Side-chain swaps in a nanobody against a HicB-like antitoxin

The target, a HicB-like antitoxin domain-containing protein from Furfurilactobacillus: MQSMANRSVEYYMGLSYQVIIKSVEEAGSQRYFTLSIPELTGLAVAADSISAGIKELADAKKRWFQTNLQLNRPIPEPQADPDDTPRAM

The starting nanobody: QVQLQESGGGLVQAGGSLRLSCAASGSVSAIITLGWYRQAPGKLRELVAAISVTGRTTYADSVKGRFTISRDNAKNTVYLQMNSLKAEDTAVYYCNARVAGVYGSEDYWGQGTQVTVSS

In silico complex, binder last:
């Protein structure tokens, strides 16, 4: 069991959060994608492809953890699934 | 949550040029579209130019060939190069961002910058 006082950005980056990916098509516009992690309040990105969005989300997720740790905000952990292990994202 | 700061407006003679800038801060990775709208006295606010996360640009018919929108992603800044300005281009120009959220998109607006074209 890790001490709550020692959780780091690297610790949270290894956890498996649910990612919601939406494909959006607007009239007169090319399709784009939004990616969000609902458990991490306010974390969303927009991209022109899913692969670009995953990269942008990883960068935004890291910044989200850095900011919230600096501000001493609680960081929720994802609901555990017995068959899932944390993965870098 | 995005903050937008416009600059570059002013007084210019017809036929002249101006370059507007809009710096975005906050949740900049969530920006779907950055653009410029304008509002002249007694008229509705109208789209001038926009650039999307896909890189697609859109221009009002009245500015095509004279105005160019571009963005610098490293600075999170969008630019409007306005050439061959006409009196009809006189307006307050507003920066706009459409930003992704969990339940849909939201619009954010700058305070506006005045562009006045004199003959």
């Amino acid at each position: 069991m890790q001490s709550m006082a020692n959780r780091s950005v690297e610790y949270y980056m290894g956890l498996s959060y649910q990612v919601i990916i939406k494909s959006v098509e607007e009239a007169g516009s090319q399709r784009y994608f939004t990616l969000s992690i609902p458990e991490l309040t306010g974390l969303a990105v927009a991209a022109d492809s899913i692969s670009a969005g995953i990269k942008e989300l990883a960068d935004a997720k890291k910044r989200w953890f850095q900011t919230n740790l600096q501000l001493n905000r609680p960081i929720p952990e994802p609901q555990a699934d017995p068959d899932d292990t944390p993965r870098a994202m | 949550q995005v903050q937008l700061q416009e600059s570059g407006g002013g007084l210019v003679q017809a036929g002249g040029s101006l370059r507007l800038s809009c710096a975005a801060s906050g949740s900049v990775s969530a920006i779907i579209t950055l653009g410029w709208y304008r509002q002249a006295p007694g008229k509705l606010r109208e789209l001038v130019a926009a650039i999307s996360v896909t890189g697609r640009t859109t221009y009002a018919d009245s500015v095509k060939g004279r105005f160019t929108i571009s963005r610098d992603n490293a600075k999170n800044t969008v630019y409007l190069q306005m050439n061959s300005l006409k009196a009809e281009d006189t307006a307050v120009y507003y920066c706009n961002a459409r930003v992704a959220g969990v339940y849909g998109s939201e619009d954010y607006w700058g305070q506006g910058t005045q562009v006045t074209v004199s003959s």

The site lies mainly on target strands, including E26, Y32, T34 and A44 to A47, with adjoining loops and the helical residues E56 and R63. Nobody has measured binding here: every structure and outcome is a computed prediction.

Numbering is sequential along each chain, not by an antibody scheme. All swaps are in the binder, and each variant is compared with the template, the best design so far.

1. Q: S52 in CDR2 has no lasting contact with the target. Is S to H at position 52 predicted to hurt binding? A: No, it helps, and the variant becomes the template. The histidine packs against target Y32, so its ring probably covers aromatic surface that serine is too short to reach.

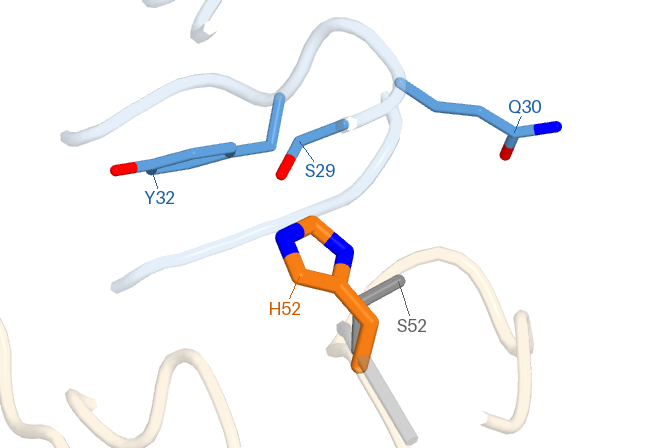
S to H at position 52 near target S29, Q30 and Y32, with the old side chain gray, the new one orange and target residues blue. These views use one predicted model apiece and draw its polar contacts as dashes; some don't hold up in repeat predictions, and the text doesn't count them.

2. Q: In CDR1, S27 grazes target G42 and I32 packs on target Y32. Binder S29 rests on target V45, pairs backbones with A46 and hydrogen-bonds to E56 and R63. How do S to T at position 27, S to Y at 29 and I to D at 32 change affinity? A: They are predicted to lower it greatly, leaving no reliable pose. Tyrosine may crowd the serine's niche and aspartate may suit an aromatic neighbour poorly, but the effects cannot be separated.

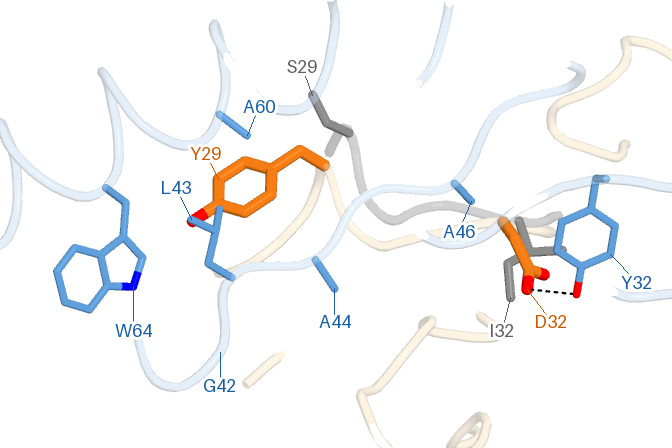
S to Y at position 29 and I to D at 32, with target Y32, A44 and A46.

3. Q: A30 in CDR1 brushes target A44, V45 and A46, while R56 in CDR2 has no steady partner. What do A to V at position 30 and R to Y at 56 do to the bound state? A: The modelled complex is strongly destabilised, and its arrangement becomes uncertain. Branched valine may not fit against the strand, though either swap could be responsible.

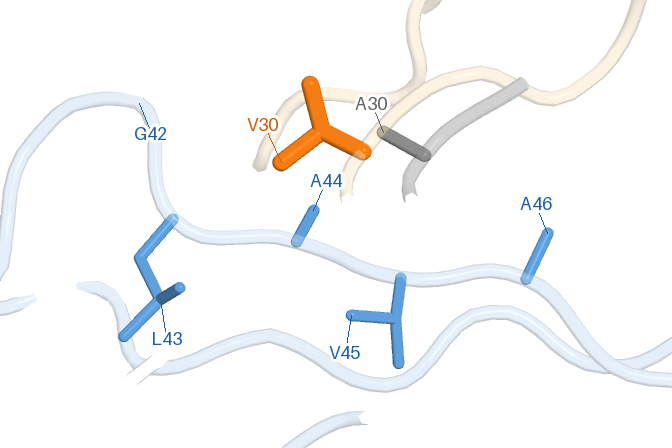
A to V at position 30, with target A44, V45 and A46.

4. Q: I31 in CDR1 only skims target A46. Does I to H at position 31 hurt binding? A: Yes, predicted binding suffers badly. Histidine skims A46 too. Elsewhere, binder V102 gains packing on target P38, and binder S29 loses its hydrogen bond to target R63. These small changes hardly explain so large a drop.

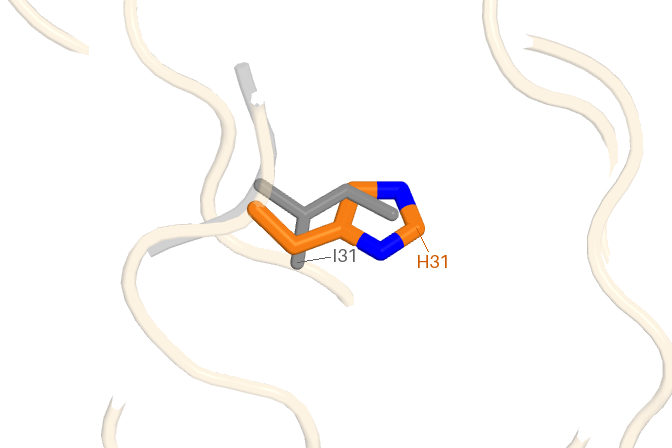
I to H at position 31, with no target residue near enough to draw.

5. Q: A30 lightly touches the target strand from A44 to A46. How does A to F at position 30 change affinity? A: Predicted affinity falls steeply, and no dependable pose emerges. The likely reason is lack of room for a ring where alanine's methyl group already reaches the strand.

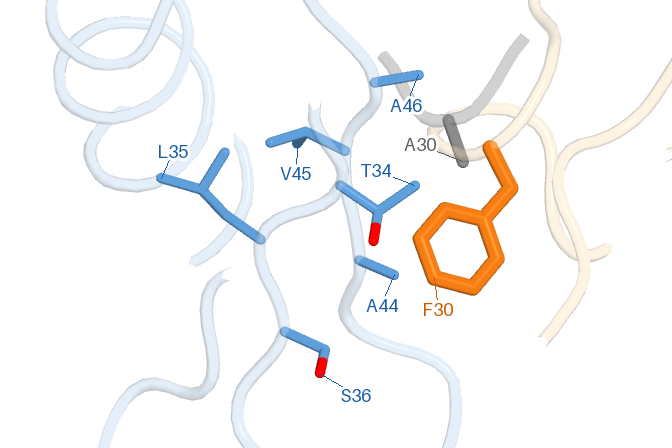
A to F at position 30, with target T34, S36 and A44 to A46.

6. Q: T54 in CDR2 packs against target Q30 and D48. How would you describe the impact of T to L at position 54 on the bound state? A: It is heavily destabilised in the prediction, which cannot place the binder with confidence. Leucine is larger and lacks a hydroxyl, which may suit these polar neighbours poorly.

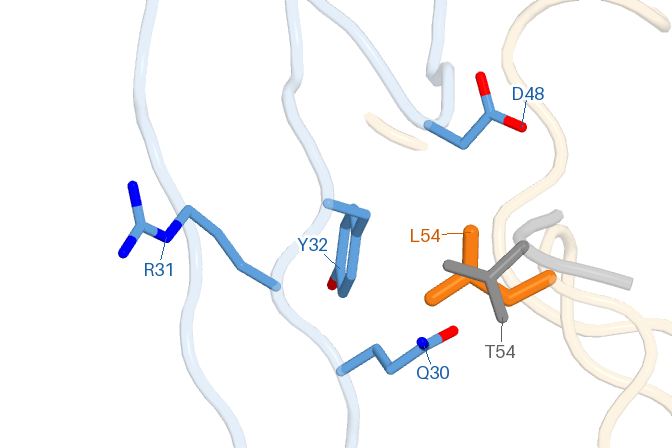
T to L at position 54, with target Q30, R31, Y32 and D48.

7. Q: S27 grazes target G42, and H52 lies against target Y32. Do S to F at position 27 and H to R at 52 hurt binding? A: Yes, predicted binding is far weaker, with no trustworthy pose. Flexible arginine may be a poor substitute for the compact ring, or phenylalanine may crowd the target loop.

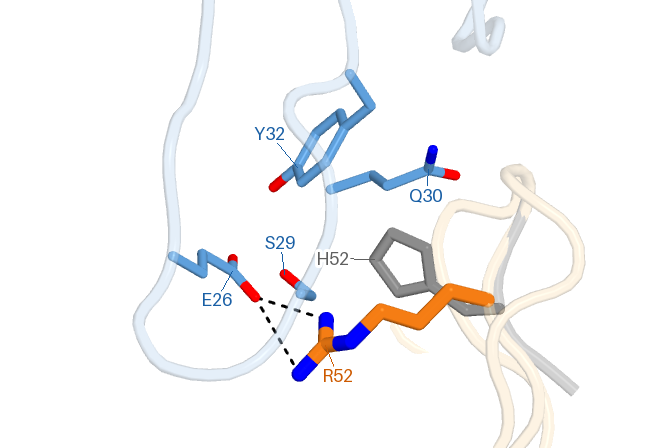
H to R at position 52, with target E26, S29, Q30 and Y32.

8. Q: H52 and V53 both pack on target Y32, V53 also meets A47, and V102 in CDR3 just reaches target K22. How do H to A at position 52, V to S at 53 and V to W at 102 change affinity? A: They are expected to lower it sharply, and the pose is unresolved. Trimming two side chains around Y32 is a plausible cause, but the bulky tryptophan could also contribute.

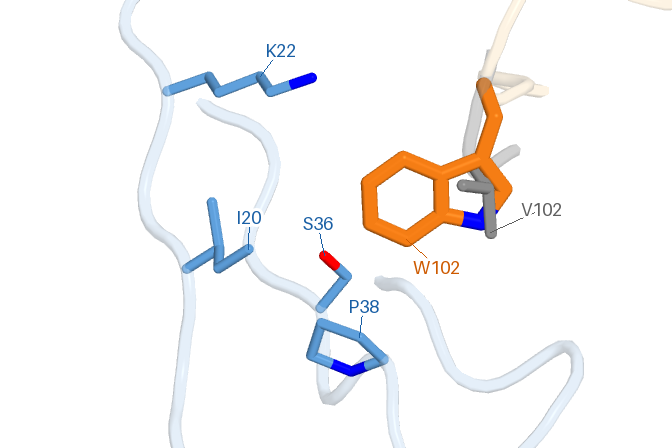
V to W at position 102, the variant laid onto the template's pose, with target I20, K22, S36 and P38.

9. Q: In CDR3, V102 brushes target K22, and E106 has no lasting contact. What do V to Q at position 102 and E to S at 106 do to the bound state? A: They stabilise the modelled complex, and this variant becomes the template. Glutamine hydrogen-bonds to the backbone of target I37, L40 and L43, while S106 stays unengaged. An amide can satisfy exposed loop backbone as valine cannot, though this pair does not isolate its share.

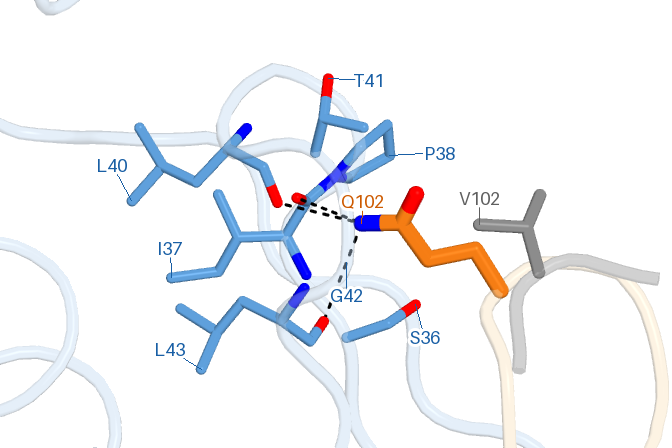
V to Q at position 102, with target I37, L40, L43 and their neighbours.

10. Q: In CDR3, R98 forms a salt bridge with target E26, and S105 has no steady partner. Do R to H at position 98 and S to T at 105 hurt binding? A: Yes, predicted binding suffers greatly. The binder takes a different pose, where H98 packs on target G42 and hydrogen-bonds to its backbone, and T105 grazes A44 and V45. Shorter and mostly uncharged, histidine probably cannot hold E26, although the second swap clouds the inference.

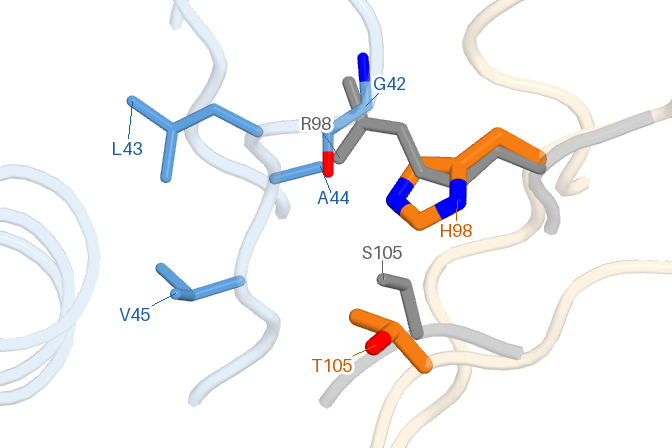
R to H at position 98 and S to T at 105, the old binder laid onto the new pose, with target G42 to V45.

11. Q: T54 packs on target D48, and R98 pairs with target E26. How do T to V at position 54 and R to H at 98 change affinity? A: Computed affinity drops a long way. The pose shifts, bringing V54 onto target I20 and H98 again onto G42. Both variants with H98 lose the salt bridge and move, suggesting that it anchors the orientation, though neither tests it alone.

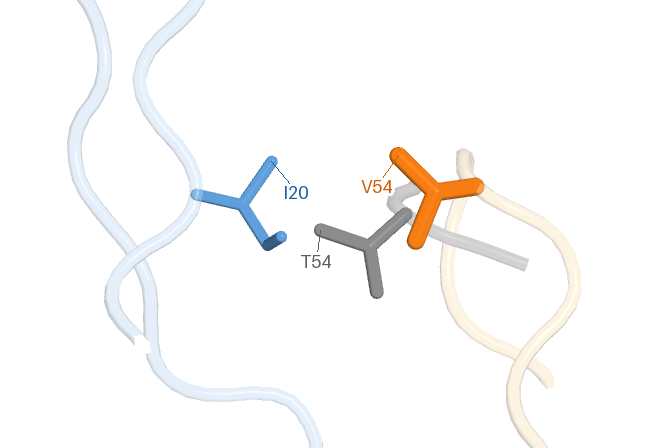
T to V at position 54, the old binder laid onto the new pose, with target I20.

12. Q: G101 in CDR3 skims target A44, and Q102 bonds to the backbone of target I37, L40 and L43. What is the impact of G to L at position 101 and Q to V at 102 on the bound state? A: It is essentially unaltered in the prediction, and the template stays. L101 still only skims A44, while V102 packs on target S36 and P38. That packing, or the leucine, may offset the lost hydrogen bonds.

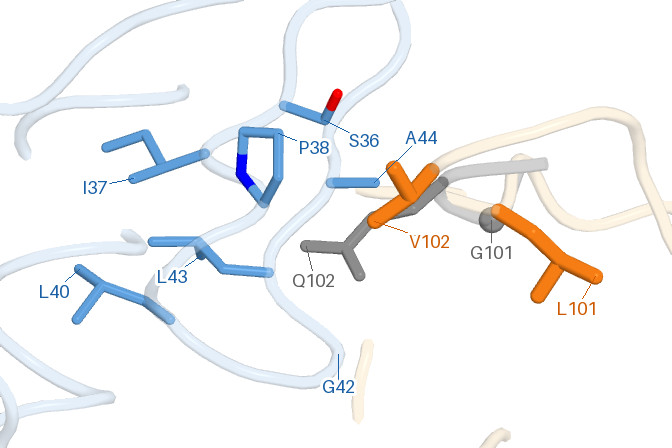
G to L at position 101 and Q to V at 102, with target S36, P38, A44 and nearby residues.

13. Q: T33 in CDR1, T57 in CDR2 and Y103 in CDR3 all lack steady target contacts. Do T to S at position 33, T to L at 57 and Y to N at 103 hurt binding? A: No, predicted binding improves, and all three enter the template. None gains a lasting contact, and binder T54 loses its packing on target D48, so the contacts do not explain the gain.

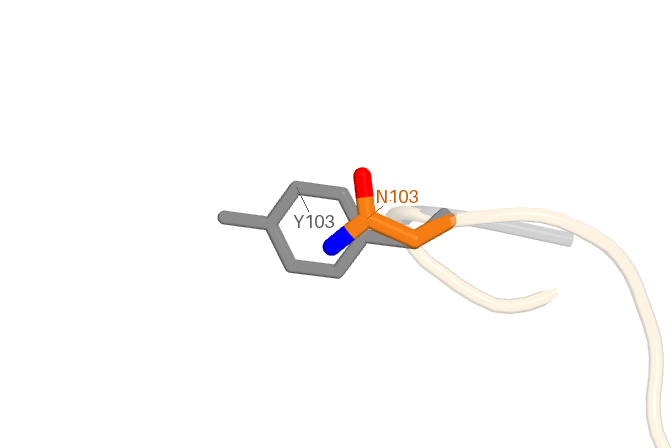
Y to N at position 103, with no target residue close enough to show.

14. Q: V53 packs on target Y32 and A47, and G101 brushes target A44. How do V to L at position 53 and G to Y at 101 change affinity? A: They are predicted to lower it. L53 adds contacts with target A46 and D48, while Y101 still only brushes A44. Binder Q102 and N103 gain hydrogen bonds to target K22, and Q102 packs on S36, but it loses G42 and its bond to L43. The added bulk may pull CDR3 from a better fit.

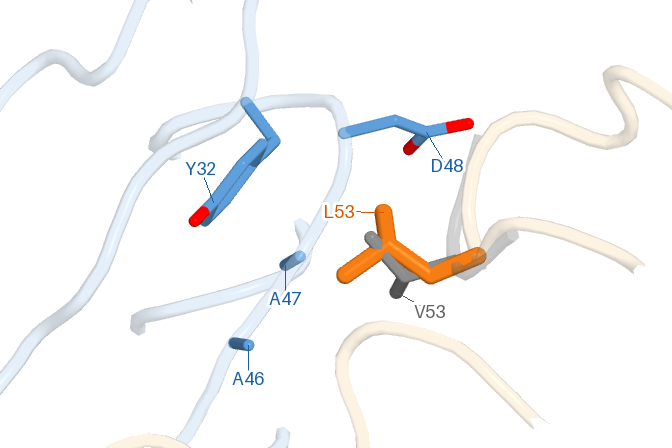
V to L at position 53, with target Y32, A46, A47 and D48.

15. Q: Q102 packs on target G42 and bonds to the backbone of I37, L40 and L43. What does Q to I at position 102 do to the bound state? A: The modelled complex is destabilised. Isoleucine is left with a backbone hydrogen bond to target K22. This single swap suggests that the amide's bonds to the loop matter, even if their loss can sometimes be offset, as in variant 12.

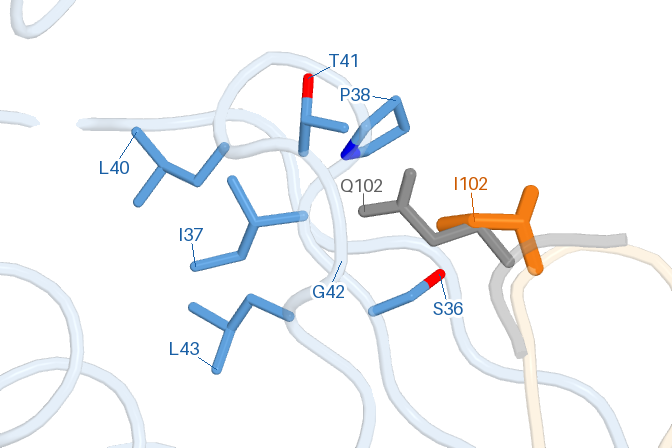
Q to I at position 102, with target I37, L40, G42 and L43.

16. Q: V28 in CDR1 has no steady partner. H52 now hydrogen-bonds to target E26 and packs on Q30 and Y32, and Q102 holds the target loop. Do V to T at position 28, H to P at 52 and Q to V at 102 hurt binding? A: Yes, predicted binding suffers severely, with no convincing pose. Proline removes the histidine's contacts and may distort CDR2. Since earlier templates tolerate V102, proline is a likelier culprit, but it is not isolated.

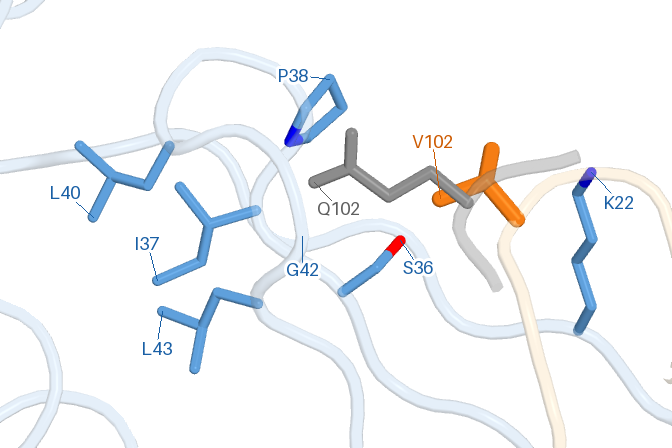
Q to V at position 102, with target K22, S36, P38 and nearby loop residues.

17. Q: Binder S29 rests on target V45, pairs backbones with A46 and hydrogen-bonds to E56 and R63. How does S to M at position 29 change affinity? A: Predicted affinity goes down. Methionine keeps the backbone pairing and packs on E56, but loses the V45 contact and the bonds to E56 and R63. A small hydroxyl appears to suit these charged partners better.

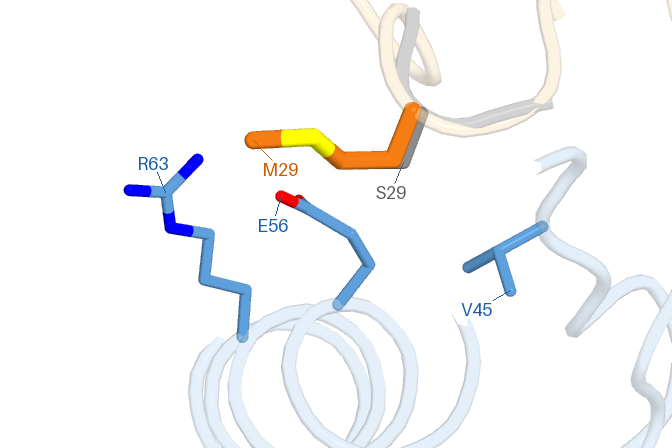
S to M at position 29, with target V45, E56 and R63.

18. Q: A30 still just touches target A44, V45 and A46. What is the impact of A to W at position 30 on the bound state? A: It is greatly destabilised in the model, with no settled pose. As with phenylalanine, the ring probably crowds the strand that neighbouring binder S29 pairs with.

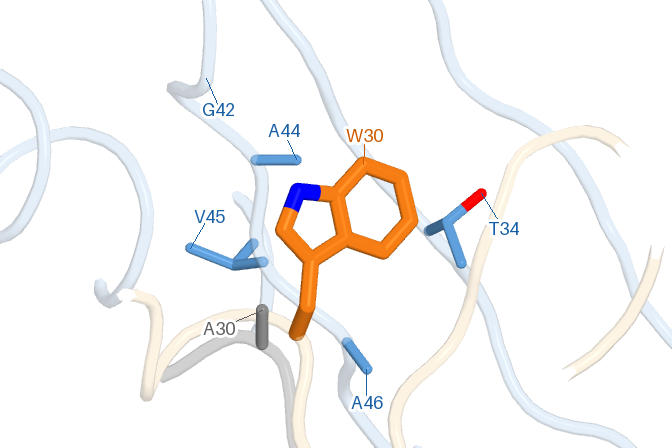
A to W at position 30, with target T34, G42 and A44 to A46.

The best design is variant 13, which carries S33, H52, L57, Q102, N103 and S106. It has a confidently modelled interface and is predicted to bind far better than the start.

Its sequence: QVQLQESGGGLVQAGGSLRLSCAASGSVSAIISLGWYRQAPGKLRELVAAIHVTGRLTYADSVKGRFTISRDNAKNTVYLQMNSLKAEDTAVYYCNARVAGQNGSSDYWGQGTQVTVSS

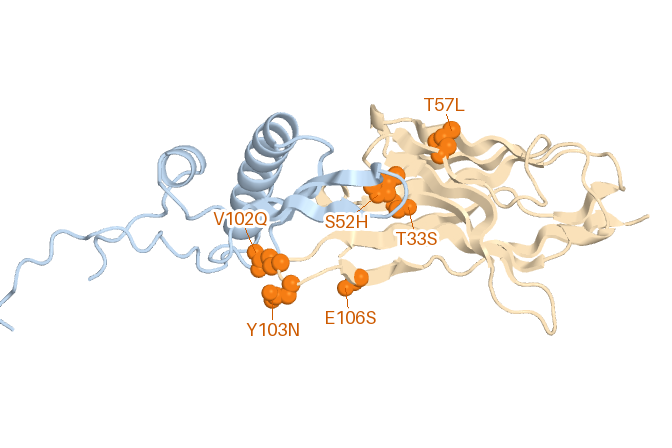
The final complex, with the target pale blue, the binder pale orange and side chains that differ from the start as orange spheres.

Against this target, the predictions favor a small hydroxyl at binder position 29, bonding to target E56 and R63 while its backbone pairs with A46, followed by alanine at 30 and isoleucine at 31. Around target Y32 they favor histidine at 52, flanked by the hydrophobic I32 and V53, with threonine at 54 beside target Q30. In CDR3 they favor arginine at 98 for target E26 and glutamine's amide at 102 for the loop backbone, while binder A100 rests on target T34. They disfavor rings at 30, histidine at 31, long side chains at 29, leucine at 54 and isoleucine at 102. Replacing H52 or R98 also looks costly, though that evidence comes from combined swaps.